# Nanobody swaps against an ArsR family regulator

The target is an ArsR family transcriptional regulator from the TACK group, possibly one domain of it: MNEEILTNISVIFNALGNPTRLKILKIVSESSRPLHIKAISRMLKMRYTAVYRHVSILKNAGLVTIYEVGRSRVVSIAKPELINELLNFATKLT

The starting nanobody, numbered sequentially along its chain, is: QVQLQESGGGLVQAGGSLRLSCAASGGTSGIVAMAWFRQAPGKAREFAAGIDWSSGSTDYEDSVKGRFTISRDNAKNTMYLQMNSLKPEDTAVYYCAARRGVFQLSLSDESDYNYWGKGTQVTVSS

Predicted complex (target, then binder):
């Protein structure tokens, strides 16, 4: 098995291994528009810097994209159909 | 915003067939499931059929299995419900529903769908 593939898969599962990041994925994926980090912060009652840290972990795993729009950072889900399938299989393990 | 438009309803005699369509427009990327729900007069809205948008897996309410077939056309962003061997008990308003977002846990759970059409009337006469 290729070590690069093992590393990449590990990064993905590490990013998903946190309830807060799962909540962020859910609310971002439900929105038809990219969500401002400030909006995610308000919805989760979390400080901006904490949300940004979580979103950065998700971005580094390729699960979300972050764009700058003016002075704001907005977040959208990458590959929502594939992520949905993965999470649904994980739910069956519970 | 995802917008859903149903069509194909009408009056049909028992034993007949109808084909419903639901066209999705607006932010349709990220739709993970679509379904048909129906509401008979004086009754709660109930699941009829659903389809996972990625895998194509389907689910059906027991009373419609073998008579109804849900399908999709990805190129047109359209879901269909082929209804055969119709019975007077199938008389209802049929609603198209869609889920945008991850964690679509059940095709049959009304609370999992966050976008809804206005419905189309199906009337089956004896």
């Amino acid at each position: 098995m290729n070590e690069e593939i093992l590393t990449n898969i590990s990064v993905i599962f590490n990013a998903l291994g946190n309830p807060t990041r799962l909540k962020i994925l859910k609310i971002v994926s439900e929105s038809s528009r990219p969500l401002h980090i400030k909006a995610i912060s308000r919805m989760l009652k979390m400080r901006y810097t904490a949300v940004y840290r979580h979103v950065s972990i998700l971005k580094n795993a390729g699960l979300v994209t972050i764009y700058e729009v003016g002075r704001s950072r907005v977040v959208s889900i990458a590959k929502p159909e594939l992520i949905n399938e993965l999470l649904n299989f994980a739910t069956k393990l519970t | 915003q995802v917008q859903l438009q149903e069509s194909g309803g009408g009056l049909v005699q028992a034993g007949g067939s109808l084909r419903l369509s639901c066209a999705a427009s607006g932010g349709t990327s990220g739709i993970v499931a679509m379904a048909w729900f129906r509401q008979a007069p004086g009754k709660a809205r109930e699941f009829a059929a659903g389809i996972d948008w990625s895998s194509g897996s389907t689910d059906y309410e027991d009373s419609v299995k073998g008579r109804f077939t849900i399908s999709r056309d990805n190129a047109k962003n359209t879901m269909y419900l082929q209804m055969n061997s119709l019975k007077p008990e199938d008389t209802a308003v049929y609603y198209c529903a869609a889920r945008r977002g991850v964690f679509q846990l059940s095709l049959s759970d009304e609370s999992d769908y966050n976008y809804w059409g206005k419905g189309t009337q199906v009337t089956v006469s004896s």

All structures and outcomes here come from computation, and none has been measured in an experiment.

1. What verdict describes the predicted binding consequence of the nanobody swaps I31→L/S54→N? Decline. Neither the start nor this mutant of the CDR1 and CDR2 loops can be placed reliably on the target, so contacts offer no explanation. The start remains the reference, the best design so far, on which each mutant is built.

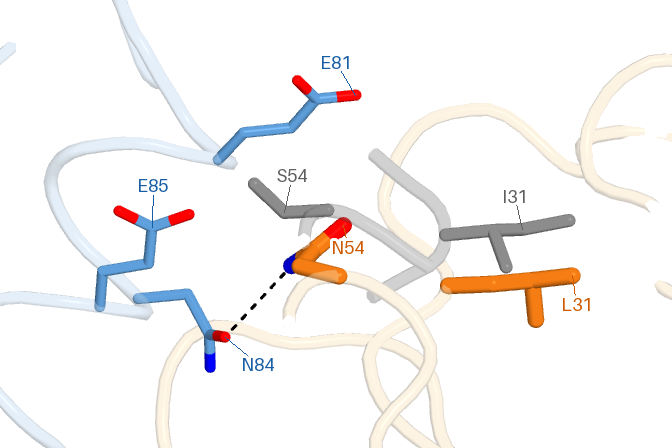
I31→L/S54→N with target E81, N84 and E85, showing old side chains in gray, new ones in orange and target residues in blue. Dashes in these pictures mark polar contacts in a single prediction; the description keeps to bonds found in a majority of the models.

2. Does V102→N/Q104→L, in CDR3, help or hurt? It hurts predicted binding. One position turns polar and the other hydrophobic, but their effects cannot be separated, and the binding geometry stays uncertain.

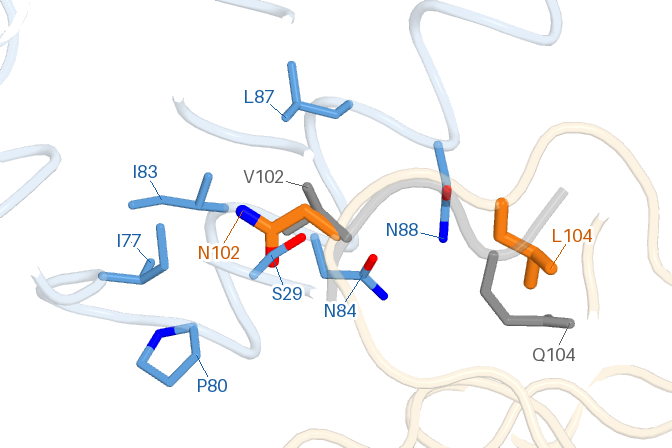
V102→N/Q104→L with target S29, I77, P80, I83, N84, L87 and N88.

3. What is the verdict on R100→S: a help, a hindrance or neither? A hindrance, by prediction. Serine removes length and positive charge from this CDR3 position. Either might matter, though there is no trustworthy complex to inspect.

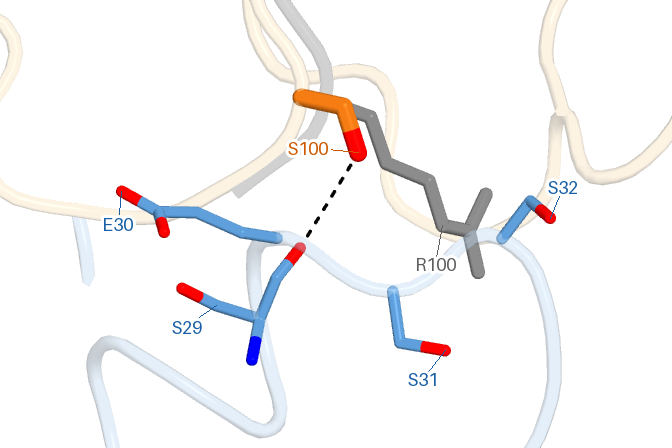
R100→S with target S29, E30, S31 and S32.

4. Does G101→N/Y115→N favour binding or disfavour it? It is predicted to disfavour it. CDR3 gives up both a flexible glycine and an aromatic ring. With the placement still unresolved, neither loss can be singled out.

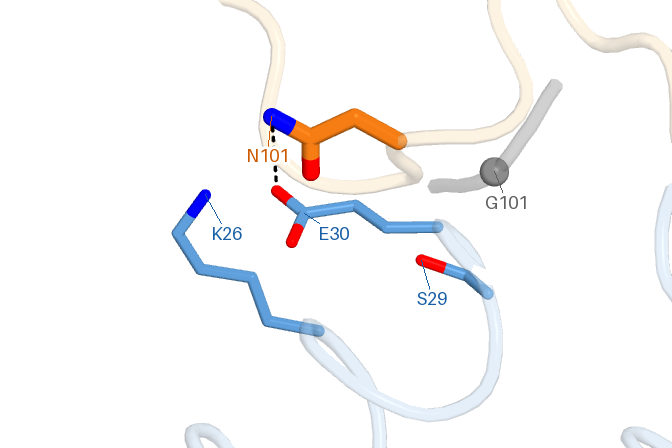
G101→N with target K26, S29 and E30.

5. Should G101→F/F103→Q be considered a downgrade from the reference? Yes, a predicted downgrade. The swaps effectively move a phenyl ring two places earlier in CDR3, and no dependable contacts emerge to explain the result.

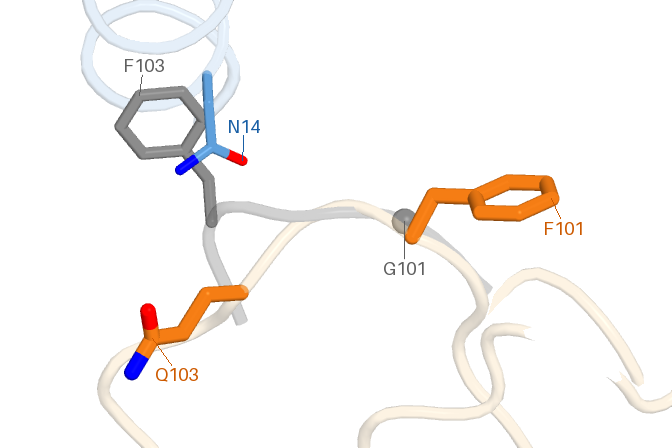
G101→F/F103→Q with target N14, the old binder overlaid on the new pose.

6. What is expected of binding after R100→N? Decline. The geometry remains doubtful, but two shorter, neutral replacements have now fared worse, suggesting that arginine's reach or charge is useful here.

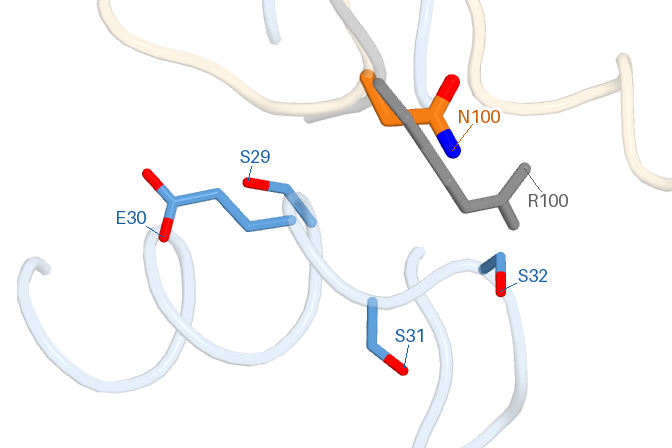
R100→N with target S29, E30, S31 and S32.

7. Does R99→Y help or hurt? It helps predicted binding, and the mutant becomes the reference. The nanobody now takes up a credible position, with Y99 in CDR3 hydrogen-bonding to target E30 and lying against it. Arginine might seem the natural partner for glutamate, but a rigid ring tipped with a hydroxyl apparently suits this spot better.

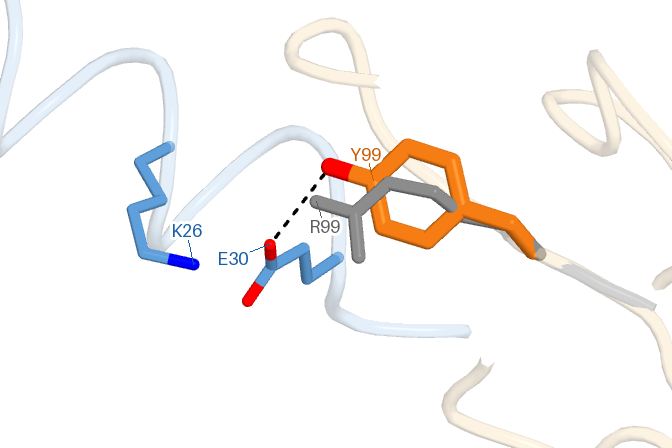
R99→Y with target K26 and E30.

8. Is G101→S a help, a hindrance or neither? A large hindrance, as computed. Binder G101 only grazes target S29 and E30, yet with serine the complex becomes uncertain again. Glycine may permit a close approach or a backbone turn that other residues resist, which also fits the earlier mutants carrying asparagine or phenylalanine here.

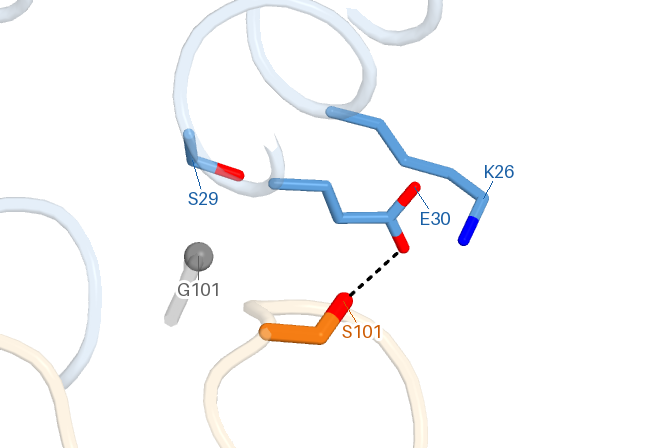
G101→S with target K26, S29 and E30.

9. Does Q104→P favour binding or disfavour it? The prediction is that it favours it, and the swap is kept. The backbone of binder Q104 hydrogen-bonds to target N84 and N88, whereas proline rests against the target's helical L87, N88 and T91. Binder V102 gains a backbone hydrogen bond to target N84, while binder S54 leaves target E81. Proline's ring plausibly supplies a compact nonpolar surface and steadies the loop.

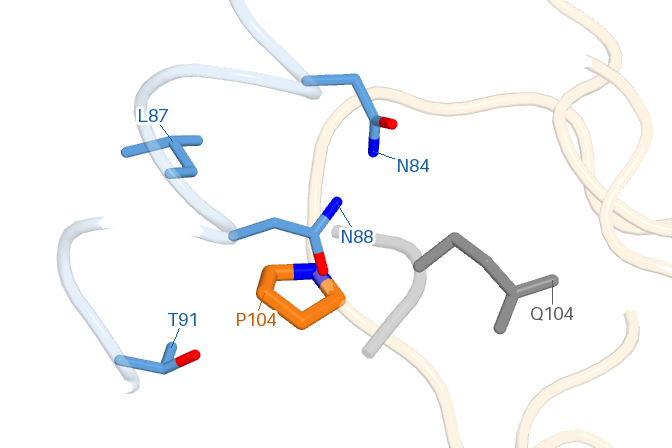
Q104→P with target N84, L87, N88 and T91.

10. Is V32→R/Y115→R a downgrade from the reference? No, a predicted upgrade, and both swaps carry forward. In CDR1, R32 leans on target N84 as valine did. In CDR3, R115 keeps tyrosine's hydrogen bond to the target's E30 backbone and adds one to target S32. Arginine's several donors may suit this polar stretch, though neither swap is tested alone. The gain comes despite binder V102 losing its packing against target I77 and L87.

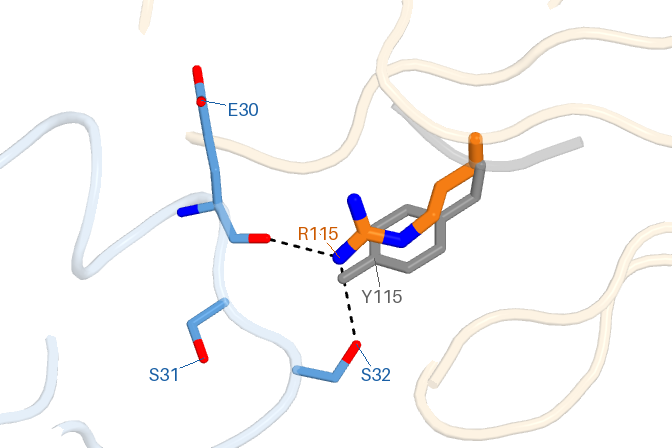
Y115→R with target E30, S31 and S32.

11. Which word sums up modelled binding for R32→S/Y99→R? Decline, and a steep one. Binder S32 scarcely reaches target N84, and R99 keeps none of tyrosine's hold on target E30. Binder R115 also loses its hydrogen bonds, although V102 regains target I77 and L87. Since tyrosine has already beaten arginine at 99 in isolation, that reversal probably contributes.

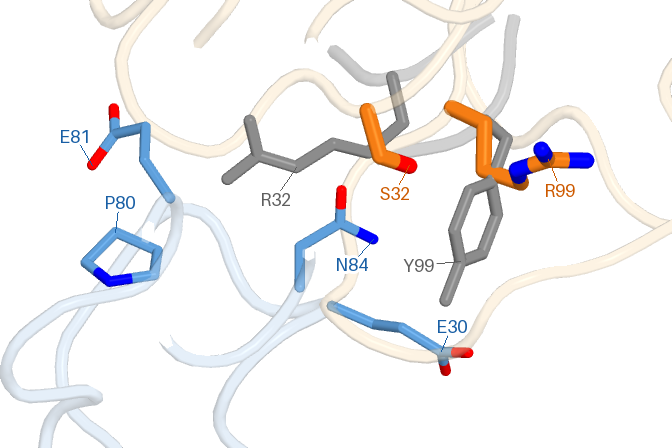
R32→S/Y99→R with target E30, P80, E81 and N84.

12. Does D52→L/V102→I help or hurt? It helps, by prediction, giving a new reference. Binder I102 retains valine's backbone hydrogen bonds to target S29 and N84 and its packing against S29, P80, I83 and N84, while also reaching target I77 and L87. An extra carbon plausibly fills this largely hydrophobic patch better. Position 52, in CDR2, makes no consistent contact before or after, but an indirect contribution remains possible.

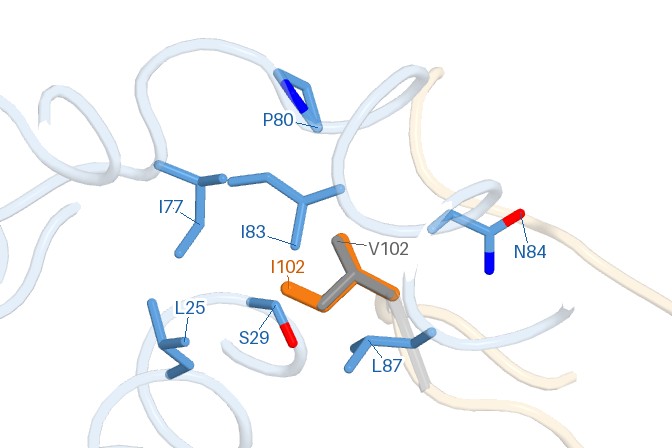
V102→I with target L25, S29, I77, P80, I83, N84 and L87.

13. What is the verdict on N114→R/R115→Y: help, hindrance or neither? A major hindrance to predicted binding. Where binder N114 only brushes target E30, R114 presses against it and forms a salt bridge, but also nears the positive target K26. Binder Y99 loses its hold on E30. Hydrogen bonds to target S32 vanish from binder positions 115 and 2, although Q1 gains one. The salt bridge seems too little to repay the repulsion and lost contacts.

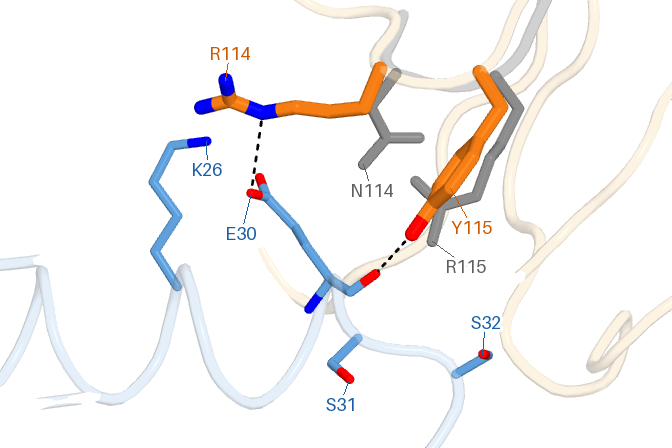
N114→R/R115→Y with target K26, E30, S31 and S32.

14. Does R32→I/R115→Y favour binding or disfavour it? It strongly disfavours it, as modelled. In the current reference, binder R32 forms a salt bridge with target E81, and isoleucine preserves only the packing against target N84. Binder positions 115 and 2 again lose their hydrogen bonds to target S32, and I102 slips off target I83. A new hydrogen bond from binder R100 to the target's S29 backbone apparently cannot compensate. Both replaced arginines may matter.

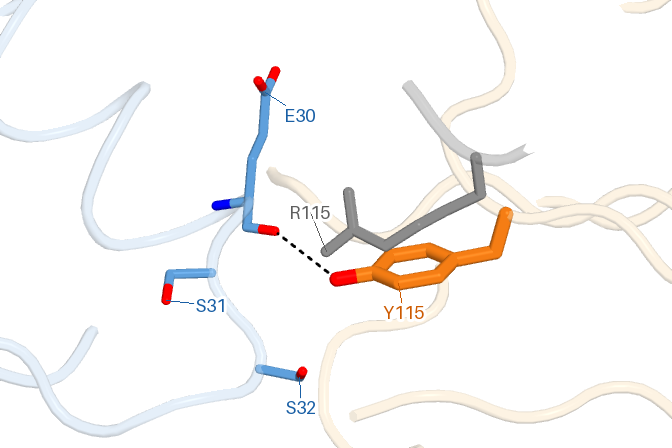
R115→Y with target E30, S31 and S32.

15. Should G26→K/D109→K count as a downgrade? No, it is a computed upgrade and becomes the reference. Neither position, in CDR1 and CDR3 respectively, touches the target consistently before or after. Binder V2 even loses its backbone hydrogen bond to target S32, and I102 its packing against target N84. The nanobody becomes more positive, but the contacts do not explain the gain.

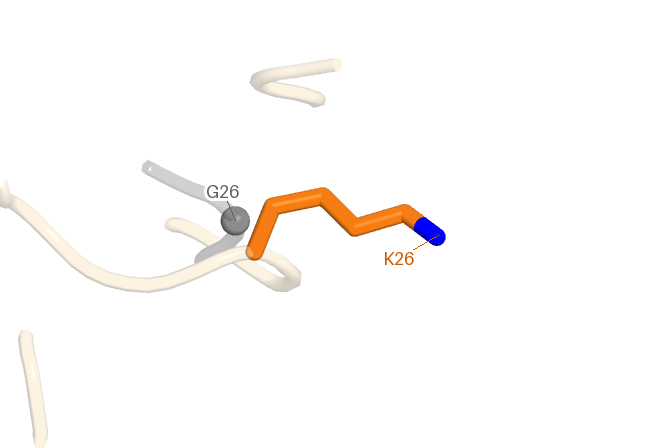
G26→K on the binder, with no target residue near enough to draw.

16. What does R32→V/P104→M mean for predicted binding? Decline, by a wide margin. Binder V32 still meets target N84 but cannot form the salt bridge to E81. M104 merely skims target N84 and N88, giving up proline's fit against L87, N88 and T91. Binder L105 picks up target T91, I102 trades target I77 for L25 and N84, and R100 stops resting on target E30. Lost charge and lost rigidity could both contribute.

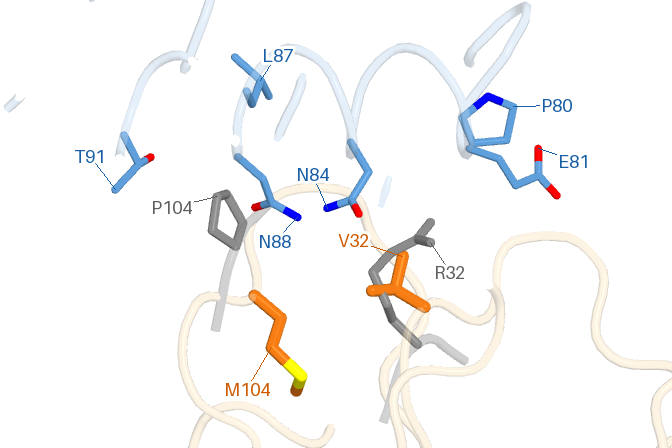
R32→V/P104→M with target P80, E81, N84, L87, N88 and T91.

The best design overall is mutant 15, carrying G26→K/V32→R/D52→L/R99→Y/V102→I/Q104→P/D109→K/Y115→R. It has a confidently modelled interface and is predicted to bind far better than the start.

Its sequence is: QVQLQESGGGLVQAGGSLRLSCAASKGTSGIRAMAWFRQAPGKAREFAAGILWSSGSTDYEDSVKGRFTISRDNAKNTMYLQMNSLKPEDTAVYYCAAYRGIFPLSLSKESDYNRWGKGTQVTVSS

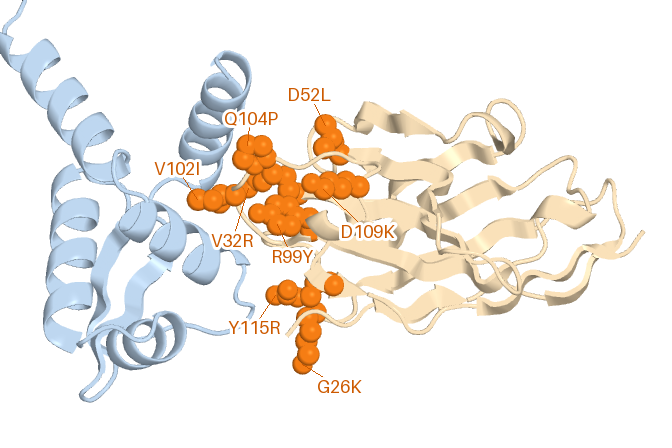
The whole final complex, with the target pale blue, the binder pale orange and side chains that differ from the start as orange spheres.

What does this target want from a binder? The predictions favour an interface carried mainly by CDR3, with a hydrophobic centre. Branched I102 meets target I77, P80 and I83 while its backbone hydrogen-bonds to S29 and N84. Aromatic F103 covers target L22, L25, K26 and L87, and compact P104 sits against target L87, N88 and T91.

Around that centre they favour large polar side chains: tyrosine at 99 for target E30, arginines at 100 and 115 for the target's E30 to S32 stretch, and arginine at 32 for target E81. The binder's K26, L52 and K109 arrive in paired swaps and have no evident contact role.

The predictions argue against replacing binder G101, shortening R100 or restoring arginine at 99. On the less direct evidence of paired swaps, they also discourage giving up R32, P104 or R115, and placing a positive charge at 114, close to target K26.